A nanobody against Spirochaetales ATPase P

The starting design is a 124-residue nanobody that sits against a largely helical patch of ATPase P from Spirochaetales, possibly a single domain of that protein. All structures and outcomes here, including every statement about binding, come from computation rather than experiment.

Target sequence: MVVSYSEGRIRLRFRELRNPLAAAAAEARIRAVQGVTKVAVKVLTGSILIEFDPEVLPLKKLIELGKKELGVLGLSIDIPGLPQD

Starting nanobody: QVQLQESGGGLVQAGGSLRLSCAASGRTDNIRLRGWFRQAPGKEREFVAAVRLRPGDTYYADSVKGRFTISRDNAKNTVFLQMNSLKPEDTAVYYCAGLEIVRTGGILTFTNYWGKGTQVTVSS

Numbering runs sequentially along each chain, not by an antibody scheme. The nanobody's framework residues F37, F47 and W114 cover target P20, L21 and A24, and L33 in CDR1 also rests on L21. In CDR2, R52 lies against target V72 and L73, and Y59 against A25 and R29. In CDR3, L99 meets target N19 and A22, F110 meets E16 and L75, and N112 hydrogen-bonds to N19. Each round makes substitutions in the nanobody and is compared with the incumbent, the best design so far.

Round 1 combines L33E, R34M and L108N, and scores above the starting design. E33 keeps the packing on target L21, while position 34 only grazes it before and after. L108 had little contact, whereas the amide of N108 hydrogen-bonds to the backbone of target G74, a plausible source of the gain. Nanobody Y59, A97 and F110 pick up target A28, L21 and A22 respectively, though R52 loses V72. The credit cannot be divided, and all three substitutions carry forward.

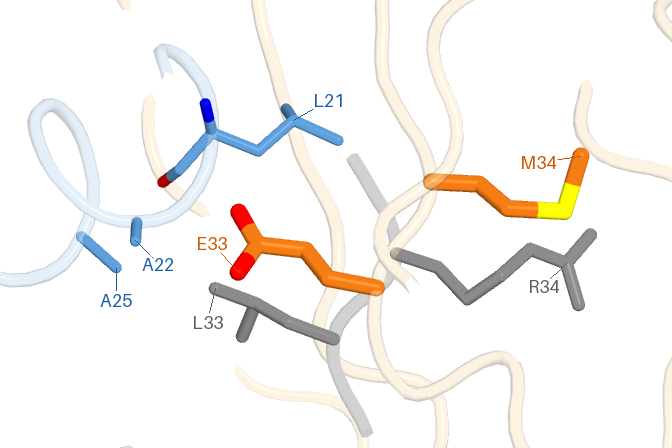
L33E and R34M beside target L21, A22 and A25, with old side chains gray, new ones orange and target residues blue. These views use one predicted model apiece and draw its polar contacts as dashes; the description keeps to bonds found in a majority of the models.

In round 2, R52L alone is predicted to stabilize the complex. Leucine packs on target L73 as arginine did, and nanobody F110 loses L75. No new contact explains the gain, but an uncharged side chain may suit this nonpolar spot better, especially with target R29 nearby. L52 joins the incumbent.

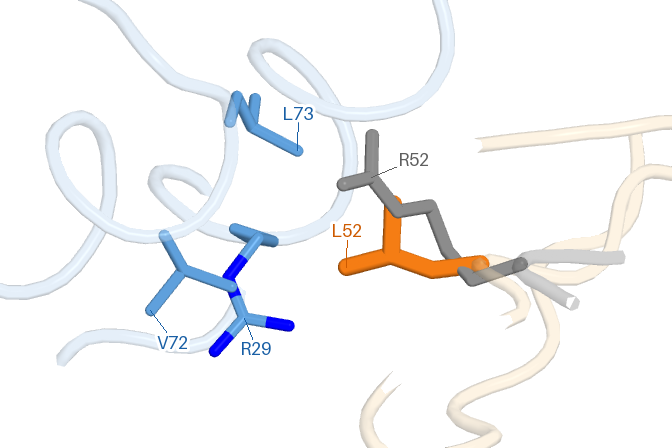
R52L with target R29, V72 and L73.

Round 3 brings R32H, P55I and N112T, and the result scores above the incumbent. Position 32 has no lasting target contact either way, and I55 only brushes target R29 and V72. N112, by now just packing on target N19, gives way to a threonine that hydrogen-bonds to N19 and packs on P20, as its hydroxyl and methyl groups allow. Nanobody F110 also regains L75. T112 is the likeliest contributor, though it is not tested alone. All three are kept.

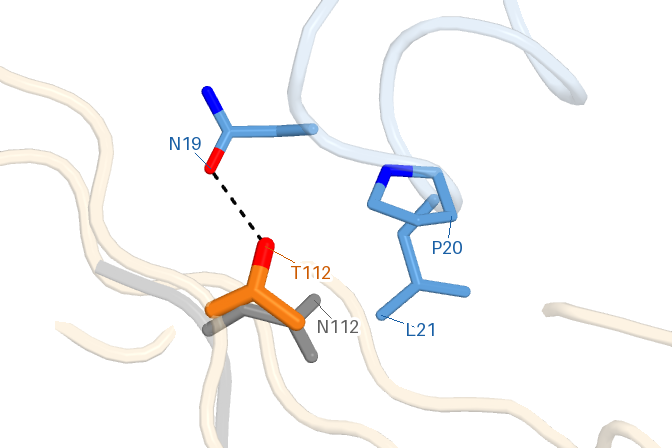
N112T with target N19, P20 and L21.

Round 4, with M34Y, I55F and F110N, scores far below the incumbent. Y34 remains peripheral and F55 gains packing on target V72. However, the F110 ring spanned target E16, A22, G74 and L75, and the smaller, polar asparagine only skims E16 and L75. That lost coverage probably dominates, and the round 3 design stays.

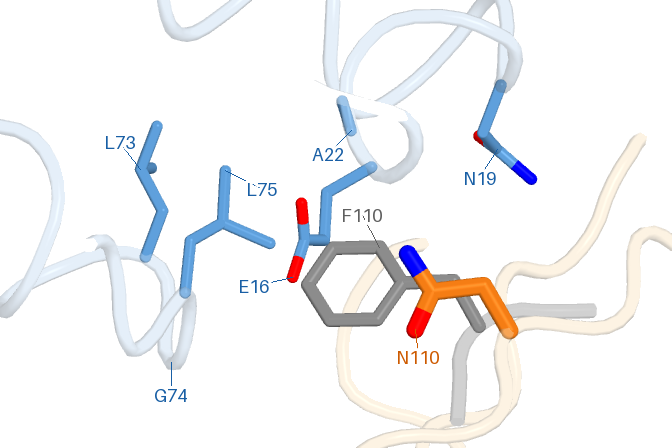
F110N with target E16, N19, A22, L73, G74 and L75.

G98P, the sole substitution in round 5, is predicted to destabilize the complex severely. Neither residue does more than graze target L21, but the nanobody's neighbors shift: A97 loses L21 and L99 loses N19. New contacts from N108 to target R15 and F110 to N19 do not compensate. Proline's constrained backbone probably distorts the base of CDR3, so G98 remains.

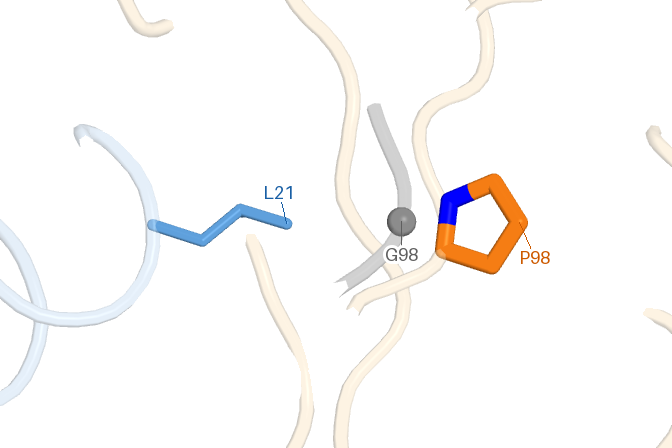
G98P beside target L21.

Round 6 tries I55F, D57S and F110I, which together score far below the incumbent. F55 again packs on target V72, but serine cannot keep the salt bridge between D57 and target R29. I110 reaches target E16 and N19 while giving up A22, G74 and L75. Nanobody N108 trades its G74 bond for one to E16, and I101 picks up L75. Either the lost charge or the lost ring could be responsible.

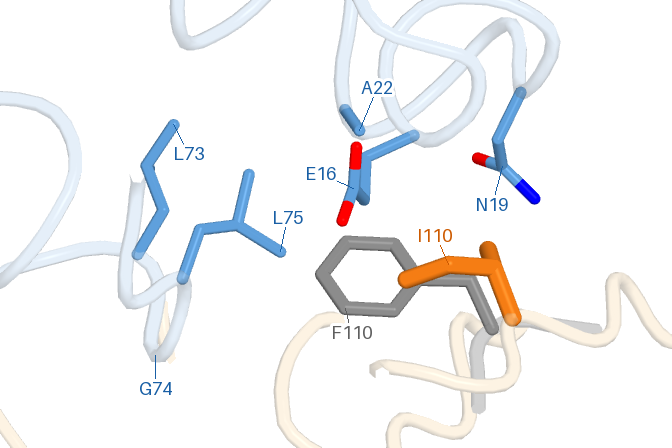
F110I with target E16, N19, A22, L73, G74 and L75.

In round 7, L52D, Y59F and T112G are predicted to destabilize the complex greatly. D52 forms a salt bridge with target R29 but abandons L73. F59 lacks the hydroxyl for tyrosine's hydrogen bond to R29 and also loses A25. G112 gives up the bond to target N19 and the packing on P20. The new bridge, even with a bond from nanobody R54 to the V72 backbone, apparently cannot repay these losses.

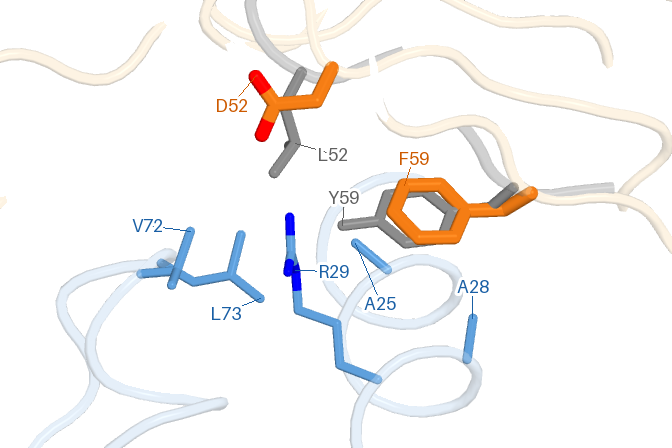
Y59F and L52D with target A25, A28, R29, V72 and L73.

Round 8 pairs I55L with L99P and F110W, and falls far below the incumbent. The model cannot place this variant reliably, so its contacts are unknown. L99 had covered target N19, L21 and A22. Proline there may bend CDR3, and tryptophan may be too large for the F110 site.

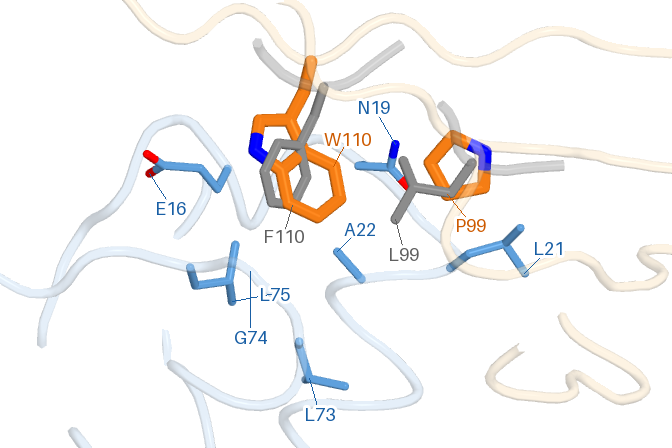
F110W and L99P with target E16, N19, L21, A22, L73, G74 and L75.

E33V, I101D and N108T in round 9 also score far lower, again without a dependable pose. They replace the residue packed on target L21, put a charge where I101 brushed nonpolar L73, and shorten the side chain that bonded to G74. Which matters most is unresolved.

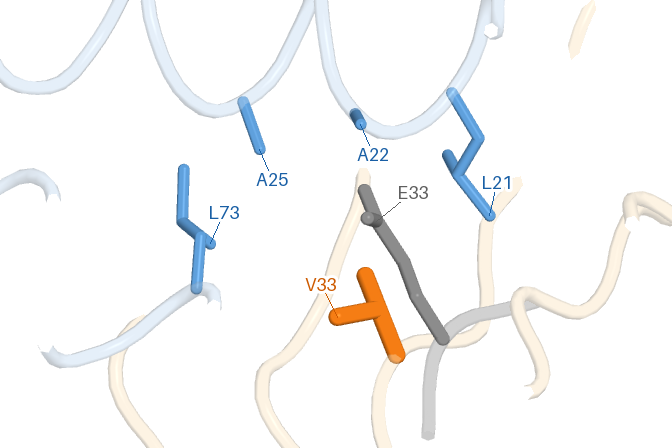
E33V with target L21, A22, A25 and L73.

Round 10 makes only D57G and is predicted to destabilize the complex. The salt bridge to target R29 disappears, and glycine offers no lasting contact in its place. Nanobody I55 settles onto target V72, but that is not enough. This is the most direct evidence for the charge pair, although added loop flexibility may contribute. D57 stays.

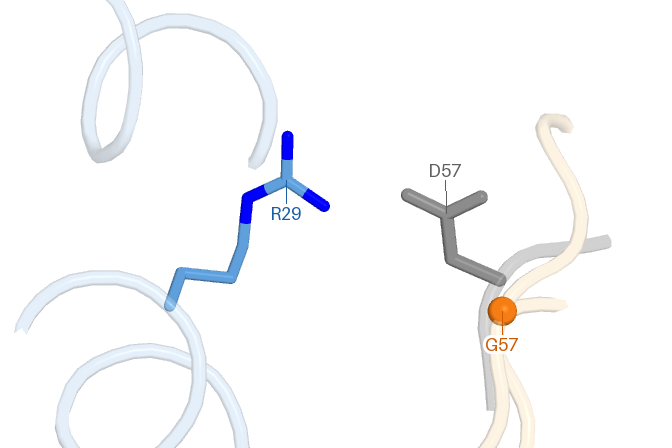
D57G beside target R29.

The round 11 variant, M34V, L52D and D57I, scores below the incumbent. Position 34 stays marginal. D52 loses target L73 and this time forms no salt bridge, while I57 merely brushes R29. Moving the acid from 57 to 52 thus seems to sacrifice both useful contacts.

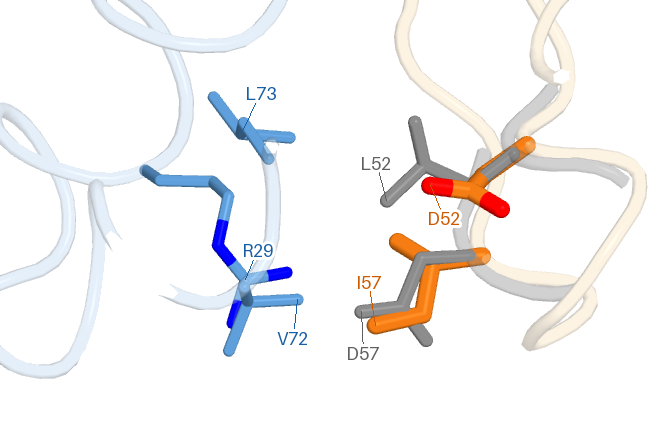
L52D and D57I with target R29, V72 and L73.

Round 12 restores three starting residues through E33L, N108L and T112N, and scores below the incumbent. L33 adds target A25 to its L21 contact, but L108 cannot make the side-chain bond to G74. N112 still bonds to target N19 yet loses P20, and nanobody F110 slips off A22 and G74. The CDR3 losses appear to outweigh the extra CDR1 packing.

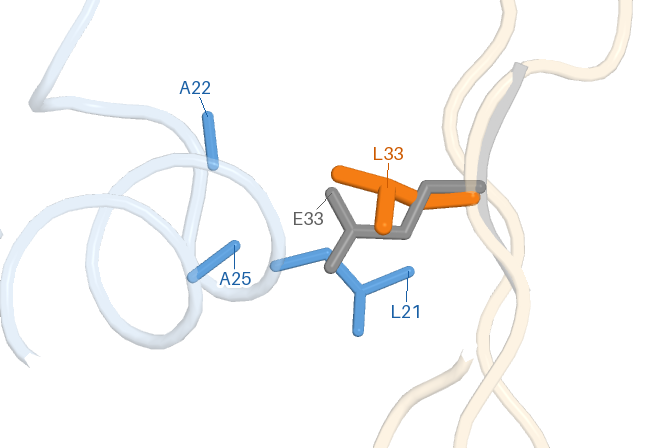
E33L with target L21, A22 and A25.

With Y59N, L99V and N108G, round 13 lands far below the incumbent and yields no trustworthy pose. Each substitution shrinks a side chain that was in use: Y59 along target A25, A28 and R29, L99 around L21, and N108 at G74. Their combined loss may leave too little to position the nanobody.

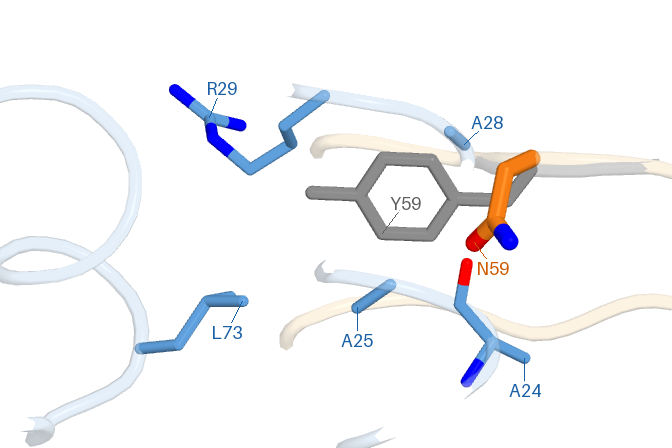
Y59N, overlaid on the earlier design's pose, with target A24, A25, A28, R29 and L73.

For round 14, L52M, F110R and T112N are predicted to destabilize the complex sharply. M52 preserves packing on target L73. R110 hydrogen-bonds to the G74 backbone but loses the ring's broad packing, and N112 bonds to N19 without covering P20. Polar contacts seem a poor replacement for that covered surface.

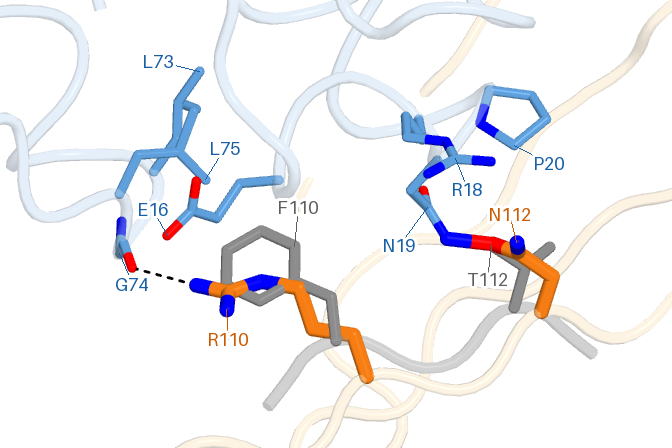
F110R and T112N with target E16, R18, N19, P20, L73, G74 and L75.

Round 15 introduces A50R, L52W and L99N, scoring far below the incumbent. The pose is too uncertain to read. Arginine and asparagine bring charge and polarity close to target L21, and tryptophan may crowd L73, but these are only possibilities.

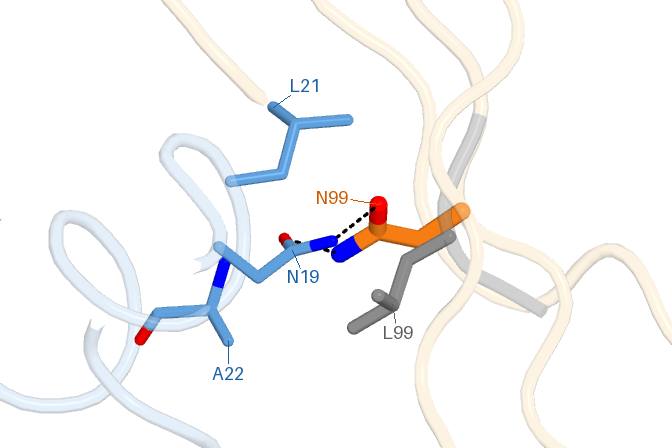
L99N with target N19, L21 and A22.

L52G, Y59M and A97K score far lower in round 16, where placement is likewise uncertain. Glycine removes the side chain that met target L73, methionine lacks tyrosine's ring and hydroxyl, and lysine puts a long, charged group where alanine fitted against L21. Any of these could cause the drop.

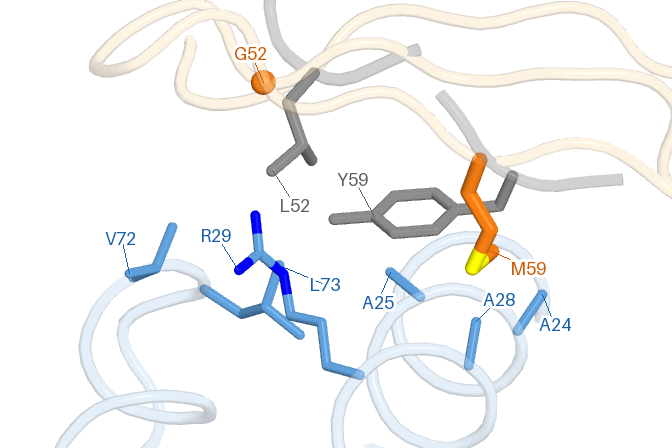
Y59M and L52G with target A24, A25, A28, R29, V72 and L73.

Round 17 tests L52I, I55V and N108F, and is predicted to destabilize the complex substantially. I52 still packs on target L73, and V55 remains peripheral. F108 bonds to target R15 through its backbone, but the G74 bond is gone and nanobody F110 also leaves G74. This points to position 108, though the contacts hardly explain so large a drop.

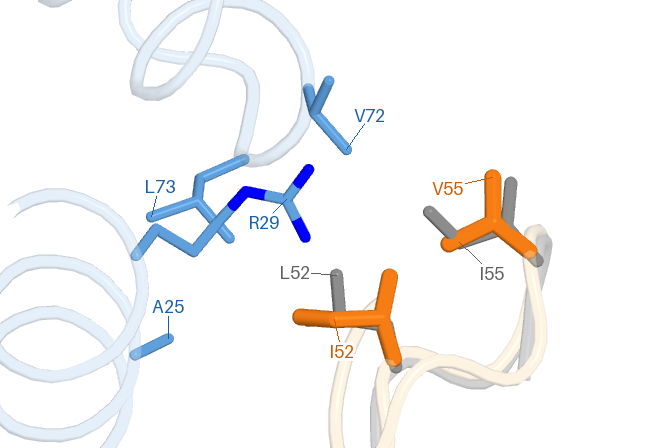
L52I and I55V with target A25, R29, V72 and L73.

In round 18, E33Q, A50V and Y59N score far below the incumbent. Q33 keeps target L21, V50 now packs on it too, and nanobody F110 adds N19. N59, however, retains only target A28, losing A25 and both the packing and the hydrogen bond with R29. The missing tyrosine is the most evident cost.

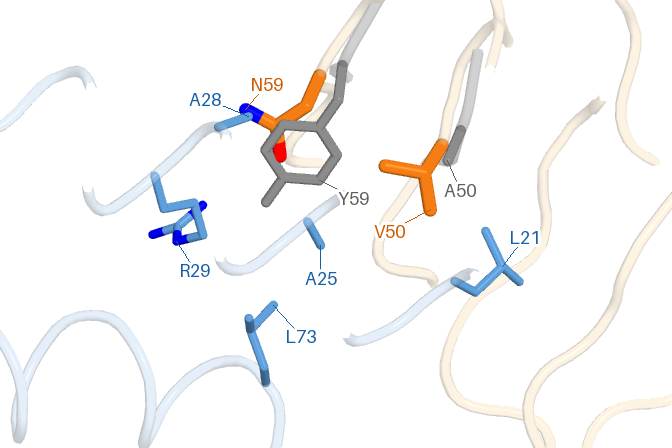
Y59N and A50V with target L21, A25, A28, R29 and L73.

Round 19 combines D57W, F110Y and T112Q, and scores below the incumbent. W57 packs on target A28 and R29 in place of the salt bridge, while nanobody Y59 shifts from R29 toward A24 and the A25 backbone. Y110 keeps target E16 and bonds to the L73 backbone, but loses A22, G74 and L75. Q112 exchanges the N19 bond for one to the L21 backbone and packs on P20 and L21, while nanobody A97 loses L21. The new contacts apparently fall short of those they displace.

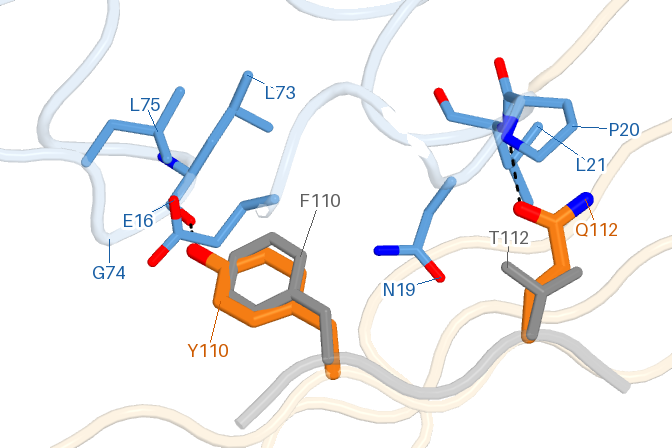
F110Y and T112Q with target E16, N19, P20, L21, L73, G74 and L75.

The best design overall is the round 3 incumbent, carrying R32H, L33E, R34M, R52L, P55I, L108N and N112T. It scores far above the start, and its interface is predicted with confidence.

Final nanobody: QVQLQESGGGLVQAGGSLRLSCAASGRTDNIHEMGWFRQAPGKEREFVAAVLLRIGDTYYADSVKGRFTISRDNAKNTVFLQMNSLKPEDTAVYYCAGLEIVRTGGINTFTTYWGKGTQVTVSS

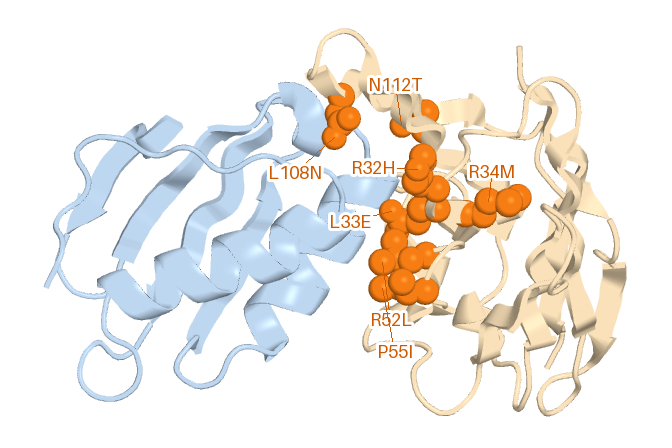
The whole final complex, with the target pale blue, the nanobody pale orange and side chains that differ from the start as orange spheres.

The predictions favor a binder that surrounds target P20, L21 and A22 with nonpolar side chains, here F37, W114, L99 and a small A97, with F47 on A24 and E33 also against L21. Target R29 is best served by aspartate at 57 and tyrosine at 59, whose ring also covers A25 and A28. Target L73 suits leucine at 52, and the surface formed by E16, A22, G74 and L75 suits phenylalanine at 110. Small polar side chains complete the site, with asparagine at 108 for the G74 backbone and threonine at 112 for N19 and P20. Nanobody positions 32, 34 and 55 make little contact in this design.

The predictions argue against proline at 98, removing the acid at 57, replacing the rings at 59 and 110, and crowding target L21 with charged bulk. Only R52L, G98P and D57G are tested singly, so the other preferences remain inferences from combined substitutions.